Researcher: A phenylalanine on a helix stands out in this site, next to a beta strand and a loop carrying a tyrosine. The target is a bacterial ACT domain-containing protein, and the binder is a 64-residue minibinder.

The target sequence is: MKPTLTILPQSYKISRLSPNQQIPFHLLDHSLMSITRSKNEISIICKSSIPIISEKSSSNWACIEIEGPLDLSLIGVLSKILNIIANEQVSILTTSTYNTDYIFVKSKELPKVKLSLLESGYTFK

The starting binder is: NLDLSPELQKILEQVKEILASGKIKAKDVQAKLTFEDSNGDILVLYIPKDGKKWEIYPQLIKKN

A model of the two together, with the target as the first chain:
């Protein structure tokens, strides 16, 4: 019932662009990407190494991948993991793909987050 | 078939064209793309990392 977790080797960032900027579709040639355009902003999660012209960005996010594919009938897989991390009182970002979820915590918080997940019975690949 | 506004339809076609161009290998991208149009309708595109061929799983969320 507990999925295997993987800490991805790259550092990630979240960047805010003006909602009026051209959507940077050329960034789709990278391995993990979230692009969200709303009326107020374009928000992008990507590897820190990817150059983006942005109004603001927040770097140094570590990524925990939940090994997929996750069965949609499995209830609360993400929420259980997020509750464990929330008890450490750290900032969290998440994004989903079709097959799984990705959880971001600041890199400096990763050691204690990993320990809490290990103590709760999760395994890392 | 989704009932997409012209704005969202254009975005979907742009994403399809980029993925079909052959510039990007399917195994290199995992993406969630979310676009709100001027009417408040939201298009979500899931692009899985599948190694063989691009698949786009669109979802439309209509404003109430």
């Amino acid at each position: 019932m507990k999925p295997t977790l993987t800490i991805l080797p790259q550092s990630y960032k979240i960047s805010r662009l003006s909602p009026n900027q051209q959507i940077p579709f050329h960034l789709l040639d990278h391995s993990l990407m979230s692009i969200t355009r709303s009326k107020n902003e374009i928000s992008i999660i990507c590897k820190s190494s990817i150059p983006i012209i942005s109004e603001k960005s927040s770097s140094n996010w570590a990524c925990i991948e939940i090994e997929g594919p996750l069965d949609l009938s499995l209830i609360g897989v993400l929420s259980k993991i997020l509750n464990i991390i929330a008890n450490e009182q750290v900032s969290i970002l998440t994004t989903s793909t079709y097959n799984t979820d990705y959880i971001f915590v600041k890199s400096k918080e990763l050691p204690k987050v990993k320990l809490s997940l290990l103590e709760s019975g999760y395994t890392f690949k | 078939n989704l009932d997409l506004s012209p704005e969202l339809q254009k975005i979907l076609e742009q994403v399809k064209e980029i993925l079909a161009s052959g510039k990007i290998k399917a195994k290199d991208v995992q993406a969630k793309l979310t676009f709100e149009d001027s009417n408040g309708d939201i298009l979500v595109l899931y692009i899985p990392k599948d190694g063989k061929k691009w698949e786009i799983y669109p979802q439309l969320i209509k404003k109430n």

Modeller: That residue is the target's Phe25. The binder's first helix rests against it, while the binder's first strand pairs with the target strand from Met33 to Arg37. All structures and outcomes here are computed predictions, not laboratory measurements. Each candidate is compared with its parent, the best binder so far.

Researcher: Does Glu7Arg strengthen binding to the target?

Modeller: No, predicted binding gets much weaker. Glu7, in the binder's first helix, forms a salt bridge with the target's Arg37, and the candidate has no reliable placement on the target. Two positive side chains facing each other probably repel.

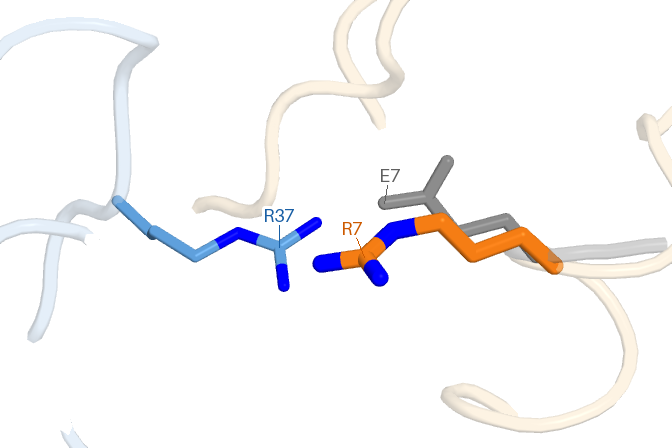
Glu7Arg laid onto the parent's pose near target Arg37, with the old side chain gray, the new one orange and target residues blue. In every panel, a dashed line is a polar contact in that particular model; only those that persist from model to model count as bonds in the text.

Researcher: Is binding preserved in the Phe35Leu candidate?

Modeller: No, it is predicted to be reduced. Phe35, on the binder's first strand, lies against the target's Ile23 and Phe25. With leucine the pose becomes uncertain. Leucine is still hydrophobic, but may lack the reach and flat face to cover that patch.

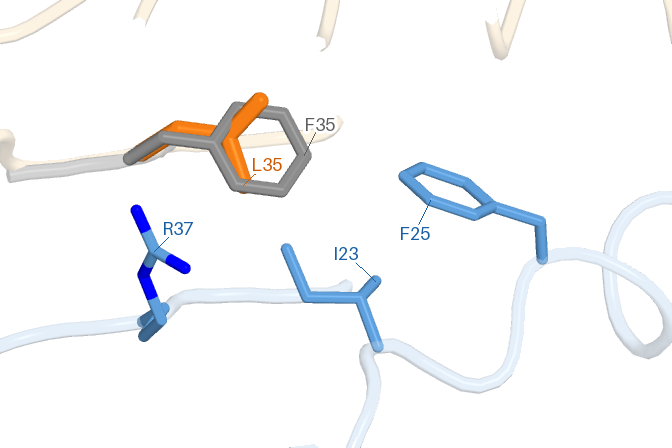
Phe35Leu with target Ile23, Phe25 and Arg37.

Researcher: True or false: Tyr46His strengthens binding.

Modeller: False; modelled binding is essentially unchanged. Tyr46, on the second strand, sits against the target's Thr97 and Tyr98, whereas the smaller histidine only grazes that region. The backbone of binder Lys25 and Ala26 gains hydrogen bonds to target Asp29, and binder Glu36 loses one to Arg37. Gains and losses may cancel, and the parent stays.

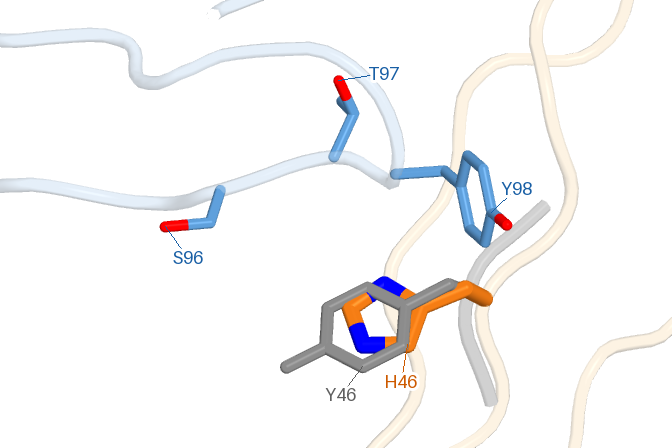
Tyr46His with target Ser96, Thr97 and Tyr98.

Researcher: True or false: Lys32Phe makes this a weaker binder.

Modeller: True, it is predicted to become far weaker. Lys32 lies in the paired strand, its backbone hydrogen-bonded to the target's Met33 and Ile35 and its side chain against target Ser96. The candidate finds no dependable pose. A rigid, bulky ring probably fits poorly among the small polar residues there.

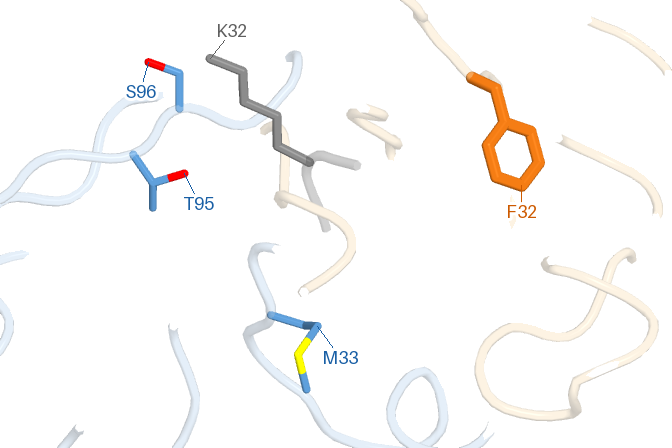
Lys32Phe laid onto the parent's pose, with target Met33, Thr95 and Ser96.

Researcher: With Phe35Glu, would you call the result a stronger or weaker binder?

Modeller: Much weaker in the prediction, and the docking is uncertain. An acid replaces the ring that covers the target's Ile23 and Phe25. Burying a charge is costly, which may explain why glutamate fares worse than leucine does.

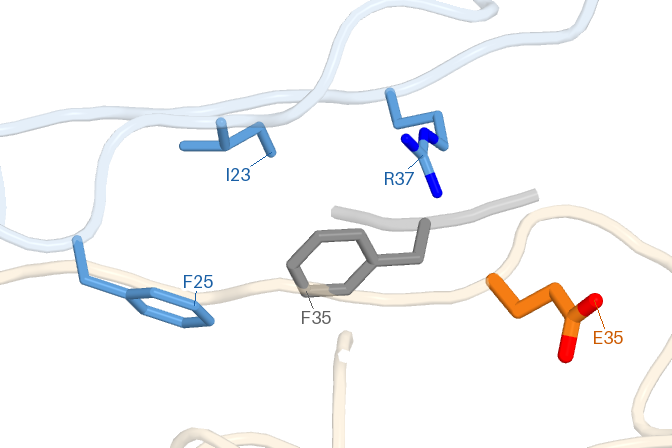
Phe35Glu with target Ile23, Phe25 and Arg37.

Researcher: Is Asp28Pro likely to hurt the interaction?

Modeller: Yes, it is expected to hurt. Asp28, early in the first strand, only brushes the target's His30 and Ser31, so its contacts hardly explain why the candidate has no clear pose. Proline restricts the backbone and lacks an amide hydrogen, so it may distort the strand.

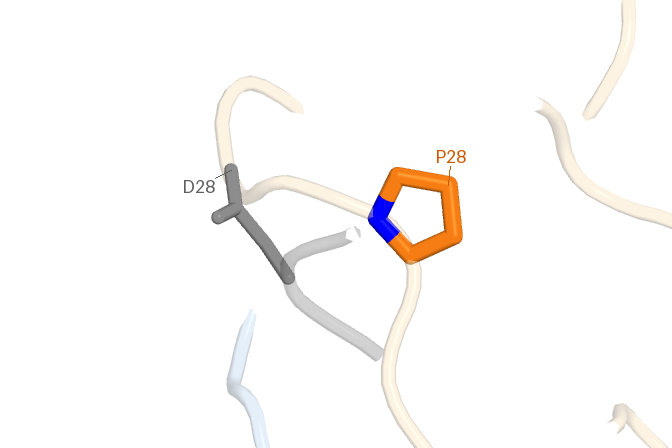
Asp28Pro laid onto the parent's pose, with no target residue close enough to be drawn.

Researcher: Do Asp28Gly and Lys32Glu together strengthen binding?

Modeller: No, computed binding gets weaker, and the complex is poorly defined. Glycine may loosen the start of the strand, while glutamate reverses the charge beside the target's Ser96. Neither is tested alone, so the loss cannot be assigned to one.

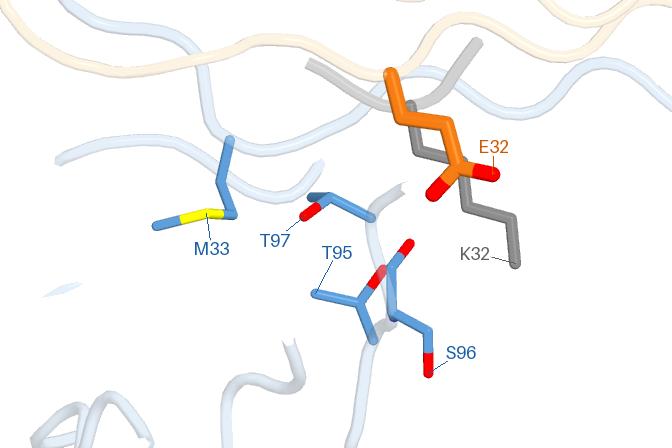
Lys32Glu with target Met33, Thr95, Ser96 and Thr97.

Researcher: Is binding preserved with Leu33Phe?

Modeller: No, the prediction is that it drops. The binder's Leu33 points from the paired strand toward the target's Leu28 and Ile35. With phenylalanine there is no trustworthy pose, which suggests that the space is too tight for a ring.

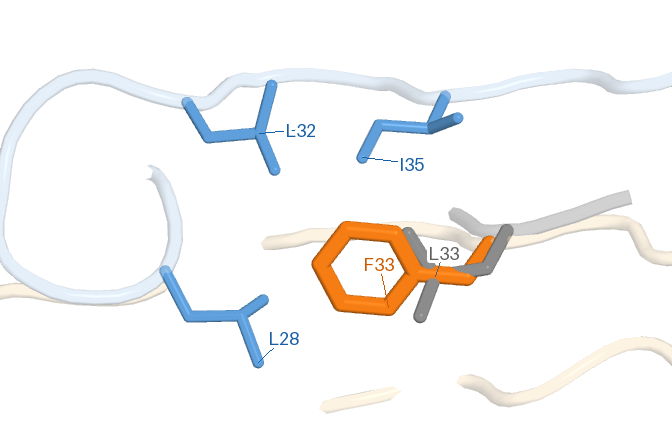
Leu33Phe with target Leu28, Leu32 and Ile35.

Researcher: True or false: Ile18Phe with Pro48Lys strengthens binding.

Modeller: True, predicted binding improves greatly, and this becomes the parent. Phe18, in the first helix, keeps the contact that isoleucine makes with the target's Phe25, now ring against ring. On the second strand, Pro48 just reaches target Tyr98, and Lys48 just reaches target Asn99. In the binder's loop, Ile24 gains contact with target His26, and the backbone of Lys25 and Ala26 hydrogen-bonds to target Asp29.

Some contacts go, including binder Glu7's salt bridge, so the trouble with Glu7Arg is probably more than a missing bond. The larger hydrophobic face may help, as may removing a proline from a strand, but the credit belongs to the pair.

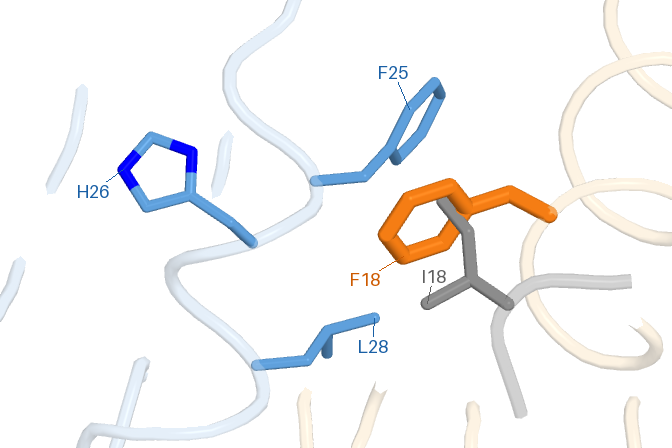
Ile18Phe with target Phe25, His26 and Leu28.

Researcher: True or false: Phe18Trp with Leu19Lys makes it a weaker binder.

Modeller: False; its modelled binding barely shifts, and the parent is kept. Tryptophan still rests on the target's Phe25. Next to it in the helix, Leu19 only skims target Leu28, and lysine makes no lasting contact. Binder Gln14 regains contact with Phe25 as binder Ile24 leaves target His26. Position 18 seems to have room for a larger ring.

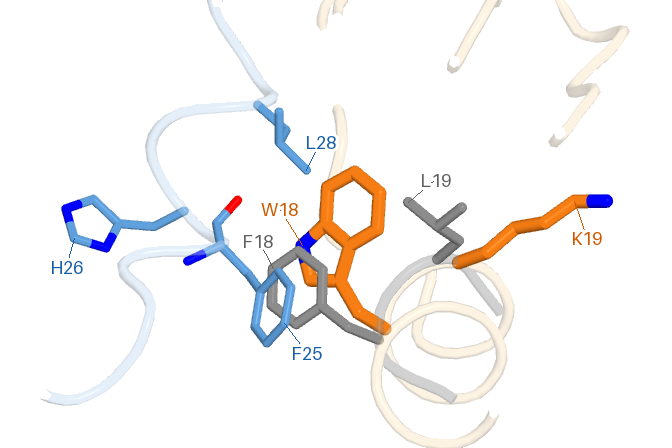
Phe18Trp and Leu19Lys with target Phe25, His26 and Leu28.

Researcher: Would Lys32Gln give a stronger or weaker binder?

Modeller: Stronger, by the prediction, and it is the new parent. Glutamine keeps the backbone pairing with the target's Met33 and Ile35, and adds hydrogen bonds to target Thr95 and the backbone of Ser96. Nearby, binder Gln30 loses a bond to target Asn99 but gains backbone bonds to target Ser31 and Met33, extending the pairing. A neutral amide can both donate and accept hydrogen bonds, which plausibly suits this polar spot better than a charge or a ring.

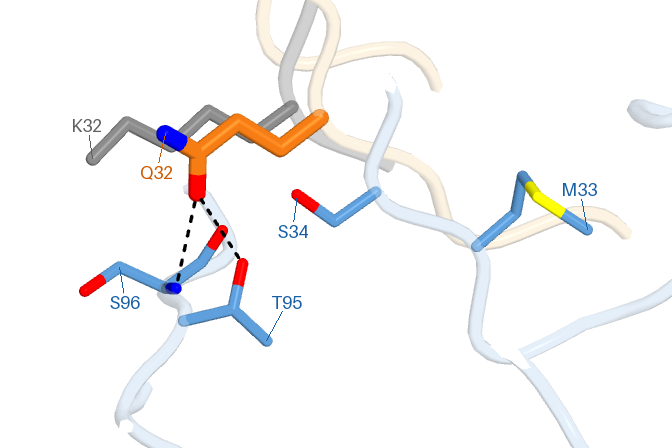
Lys32Gln with target Met33, Ser34, Thr95 and Ser96.

Researcher: Could you tell me whether Gln30Arg is likely to hurt?

Modeller: Yes, it likely hurts predicted binding. Arginine still lies against the target's Thr97, but the backbone bonds from this position to target Ser31 and Met33 disappear, as does binder Ala31's contact with Met33. The longer, charged side chain may nudge this end of the strand away.

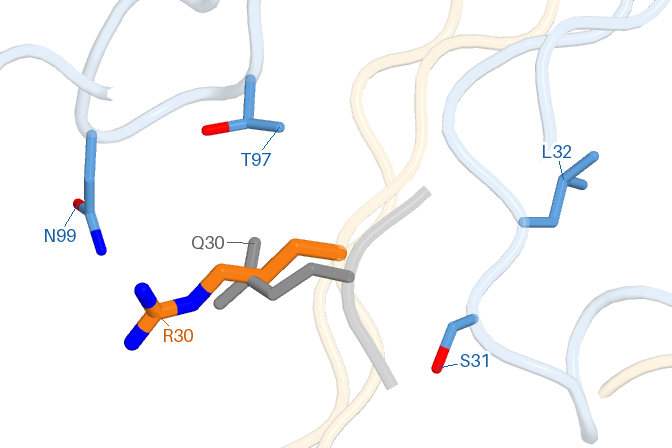
Gln30Arg with target Ser31, Leu32, Thr97 and Asn99.

Researcher: Does Leu33Gly strengthen binding?

Modeller: No, it is computed to be far weaker. In this parent, Leu33 nestles among the target's Phe25, Leu28 and Ile35, while glycine scarcely reaches Ile35. Binder Gln30 also loses its backbone bonds. Glycine probably both leaves a hollow and makes the strand too flexible.

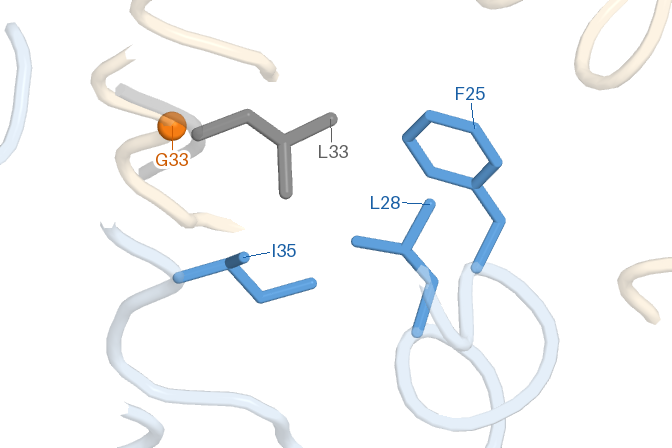
Leu33Gly with target Phe25, Leu28 and Ile35.

Researcher: Is binding preserved with Leu33Ala?

Modeller: No, it is sharply reduced in the model. Alanine also makes only glancing contact with the target's Ile35. This time the strand pairing survives, which points to the missing hydrophobic bulk as the main cost. With phenylalanine also faring poorly, leucine seems well matched to this space.

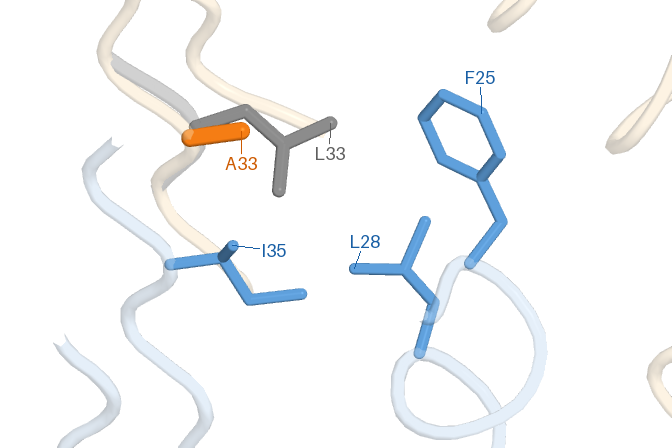
Leu33Ala with target Phe25, Leu28 and Ile35.

Researcher: True or false: Ile11Leu with Glu36Arg strengthens binding.

Modeller: False; expected binding gets weaker. Position 11, in the first helix, has only marginal contact with the target either way. Glu36, at the far end of the paired strand, lies against the target's Lys39 and hydrogen-bonds to its backbone. Arginine keeps the pairing with target Arg37 but trades Lys39 for contact with target Ser38. A positive charge near Arg37 and Lys39 is a plausible cause, though the two substitutions are not separated.

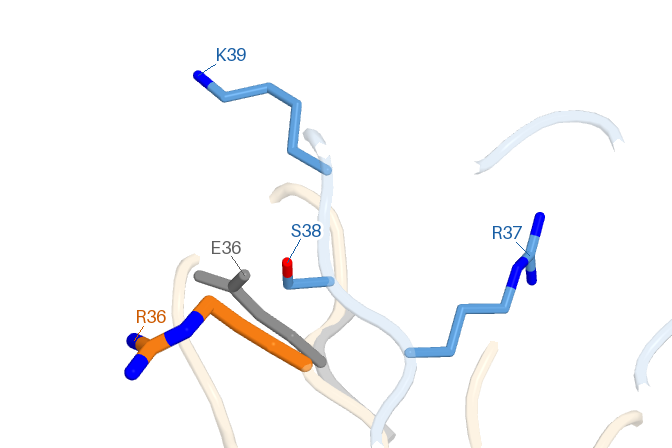
Glu36Arg with target Arg37, Ser38 and Lys39.

Researcher: True or false: Tyr57Arg makes it a weaker binder.

Modeller: False, it is predicted to become stronger, and it takes over as parent. Tyr57, on the third strand, leans on the target's Tyr98. Arginine keeps that contact and adds a hydrogen bond to the Tyr98 backbone. Binder Glu55 now also touches and hydrogen-bonds to Tyr98, while binder Tyr46 lets go of it. Arginine's length and hydrogen-bond donors seem to let it cover the ring and reach the backbone together.

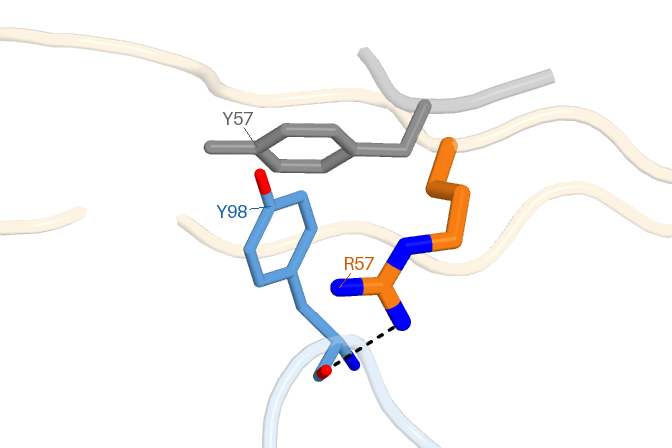
Tyr57Arg with target Tyr98.

Researcher: If Ile24Arg is made, is the result stronger or weaker?

Modeller: Far weaker, as modelled. Ile24, in the binder's loop, fits against the target's His26, Leu28 and Asp29. Arginine keeps only Asp29, with no salt bridge despite the opposite charges. Binder Asp28 and Gln30 also lose backbone bonds to target Ser31. A compact hydrophobic side chain probably seats this loop and steadies the neighbouring strand.

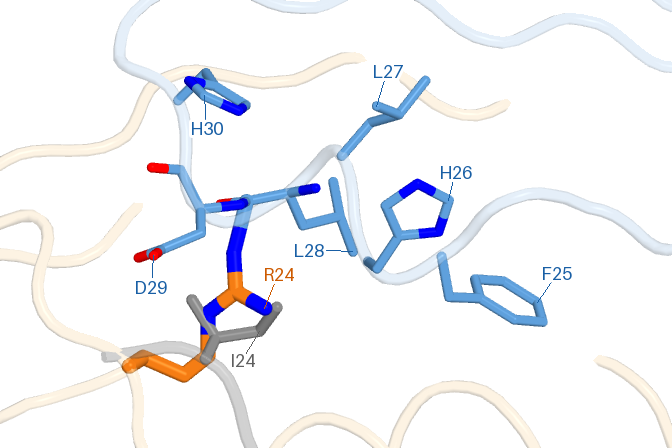
Ile24Arg with the target stretch from Phe25 to His30.

Researcher: Is Phe18Ser likely to harm the interaction?

Modeller: Yes, the predicted harm is large. Serine still touches the target's Phe25, but offers little nonpolar surface. Binder Ile24 loses target His26, binder Leu33 loses target Leu28, and binder Asp28 loses its bond to target Ser31. Bulk at position 18 appears to support the whole hydrophobic cluster, consistent with tryptophan being tolerated.

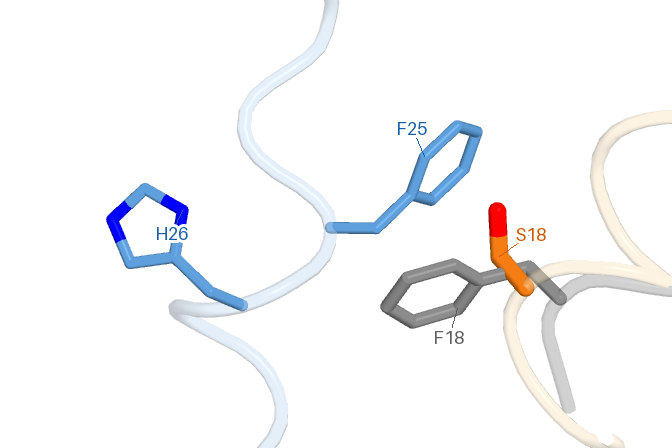
Phe18Ser with target Phe25 and His26.

Researcher: Do Glu36Ala and Arg57Ile together strengthen binding?

Modeller: No, predicted binding gets much weaker. Alanine keeps the backbone pairing with the target's Arg37 but loses hold of target Lys39. Isoleucine still touches target Tyr98, but its side chain cannot hydrogen-bond to the backbone there. Binder Asp28 and Gln30 lose backbone bonds too. Each substitution removes a polar contact, and their shares of the loss are unknown.

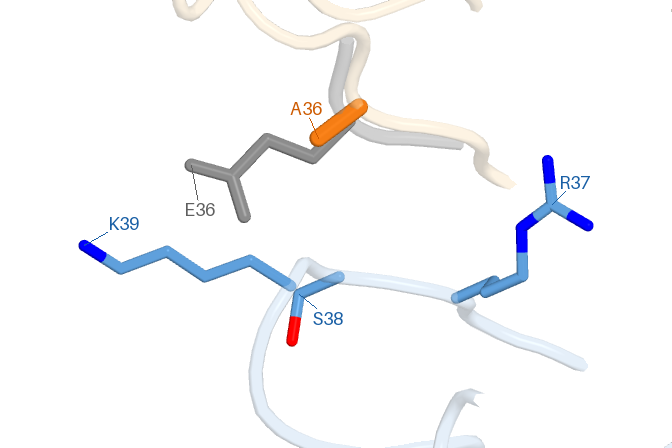
Glu36Ala with target Arg37, Ser38 and Lys39.

Researcher: Which design is best overall?

Modeller: The one carrying Ile18Phe, Lys32Gln, Pro48Lys and Tyr57Arg. It is predicted to bind far better than the start, with a confidently modelled interface.

Its sequence is: NLDLSPELQKILEQVKEFLASGKIKAKDVQAQLTFEDSNGDILVLYIKKDGKKWEIRPQLIKKN

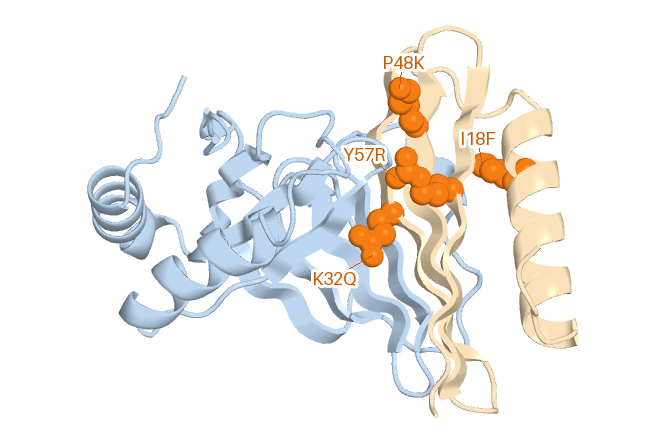
The whole final complex, with the target pale blue, the binder pale orange and side chains that differ from the start as orange spheres.

Researcher: What does this target want from a binder?

Modeller: The predictions favor a strand, binder residues 30 to 36, paired backbone to backbone with the target's Met33 to Arg37. Beside it, they favor a hydrophobic cluster over the target's Ile23, Phe25, Leu28 and Ile35. In the binder, that means an aromatic ring at 18, isoleucine at 24, leucine at 33 and phenylalanine at 35.

The polar side does best with glutamines at binder positions 30 and 32, facing target Thr95 to Thr97, and arginine at 57 on target Tyr98. Glutamate at 36, beside target Lys39, also looks worth keeping, though it is only changed alongside other substitutions.

The predictions disfavor small or charged replacements in the hydrophobic cluster, rings at binder positions 32 or 33, proline at 28, arginine at 30, and added positive charge facing the target's Arg37 and Lys39.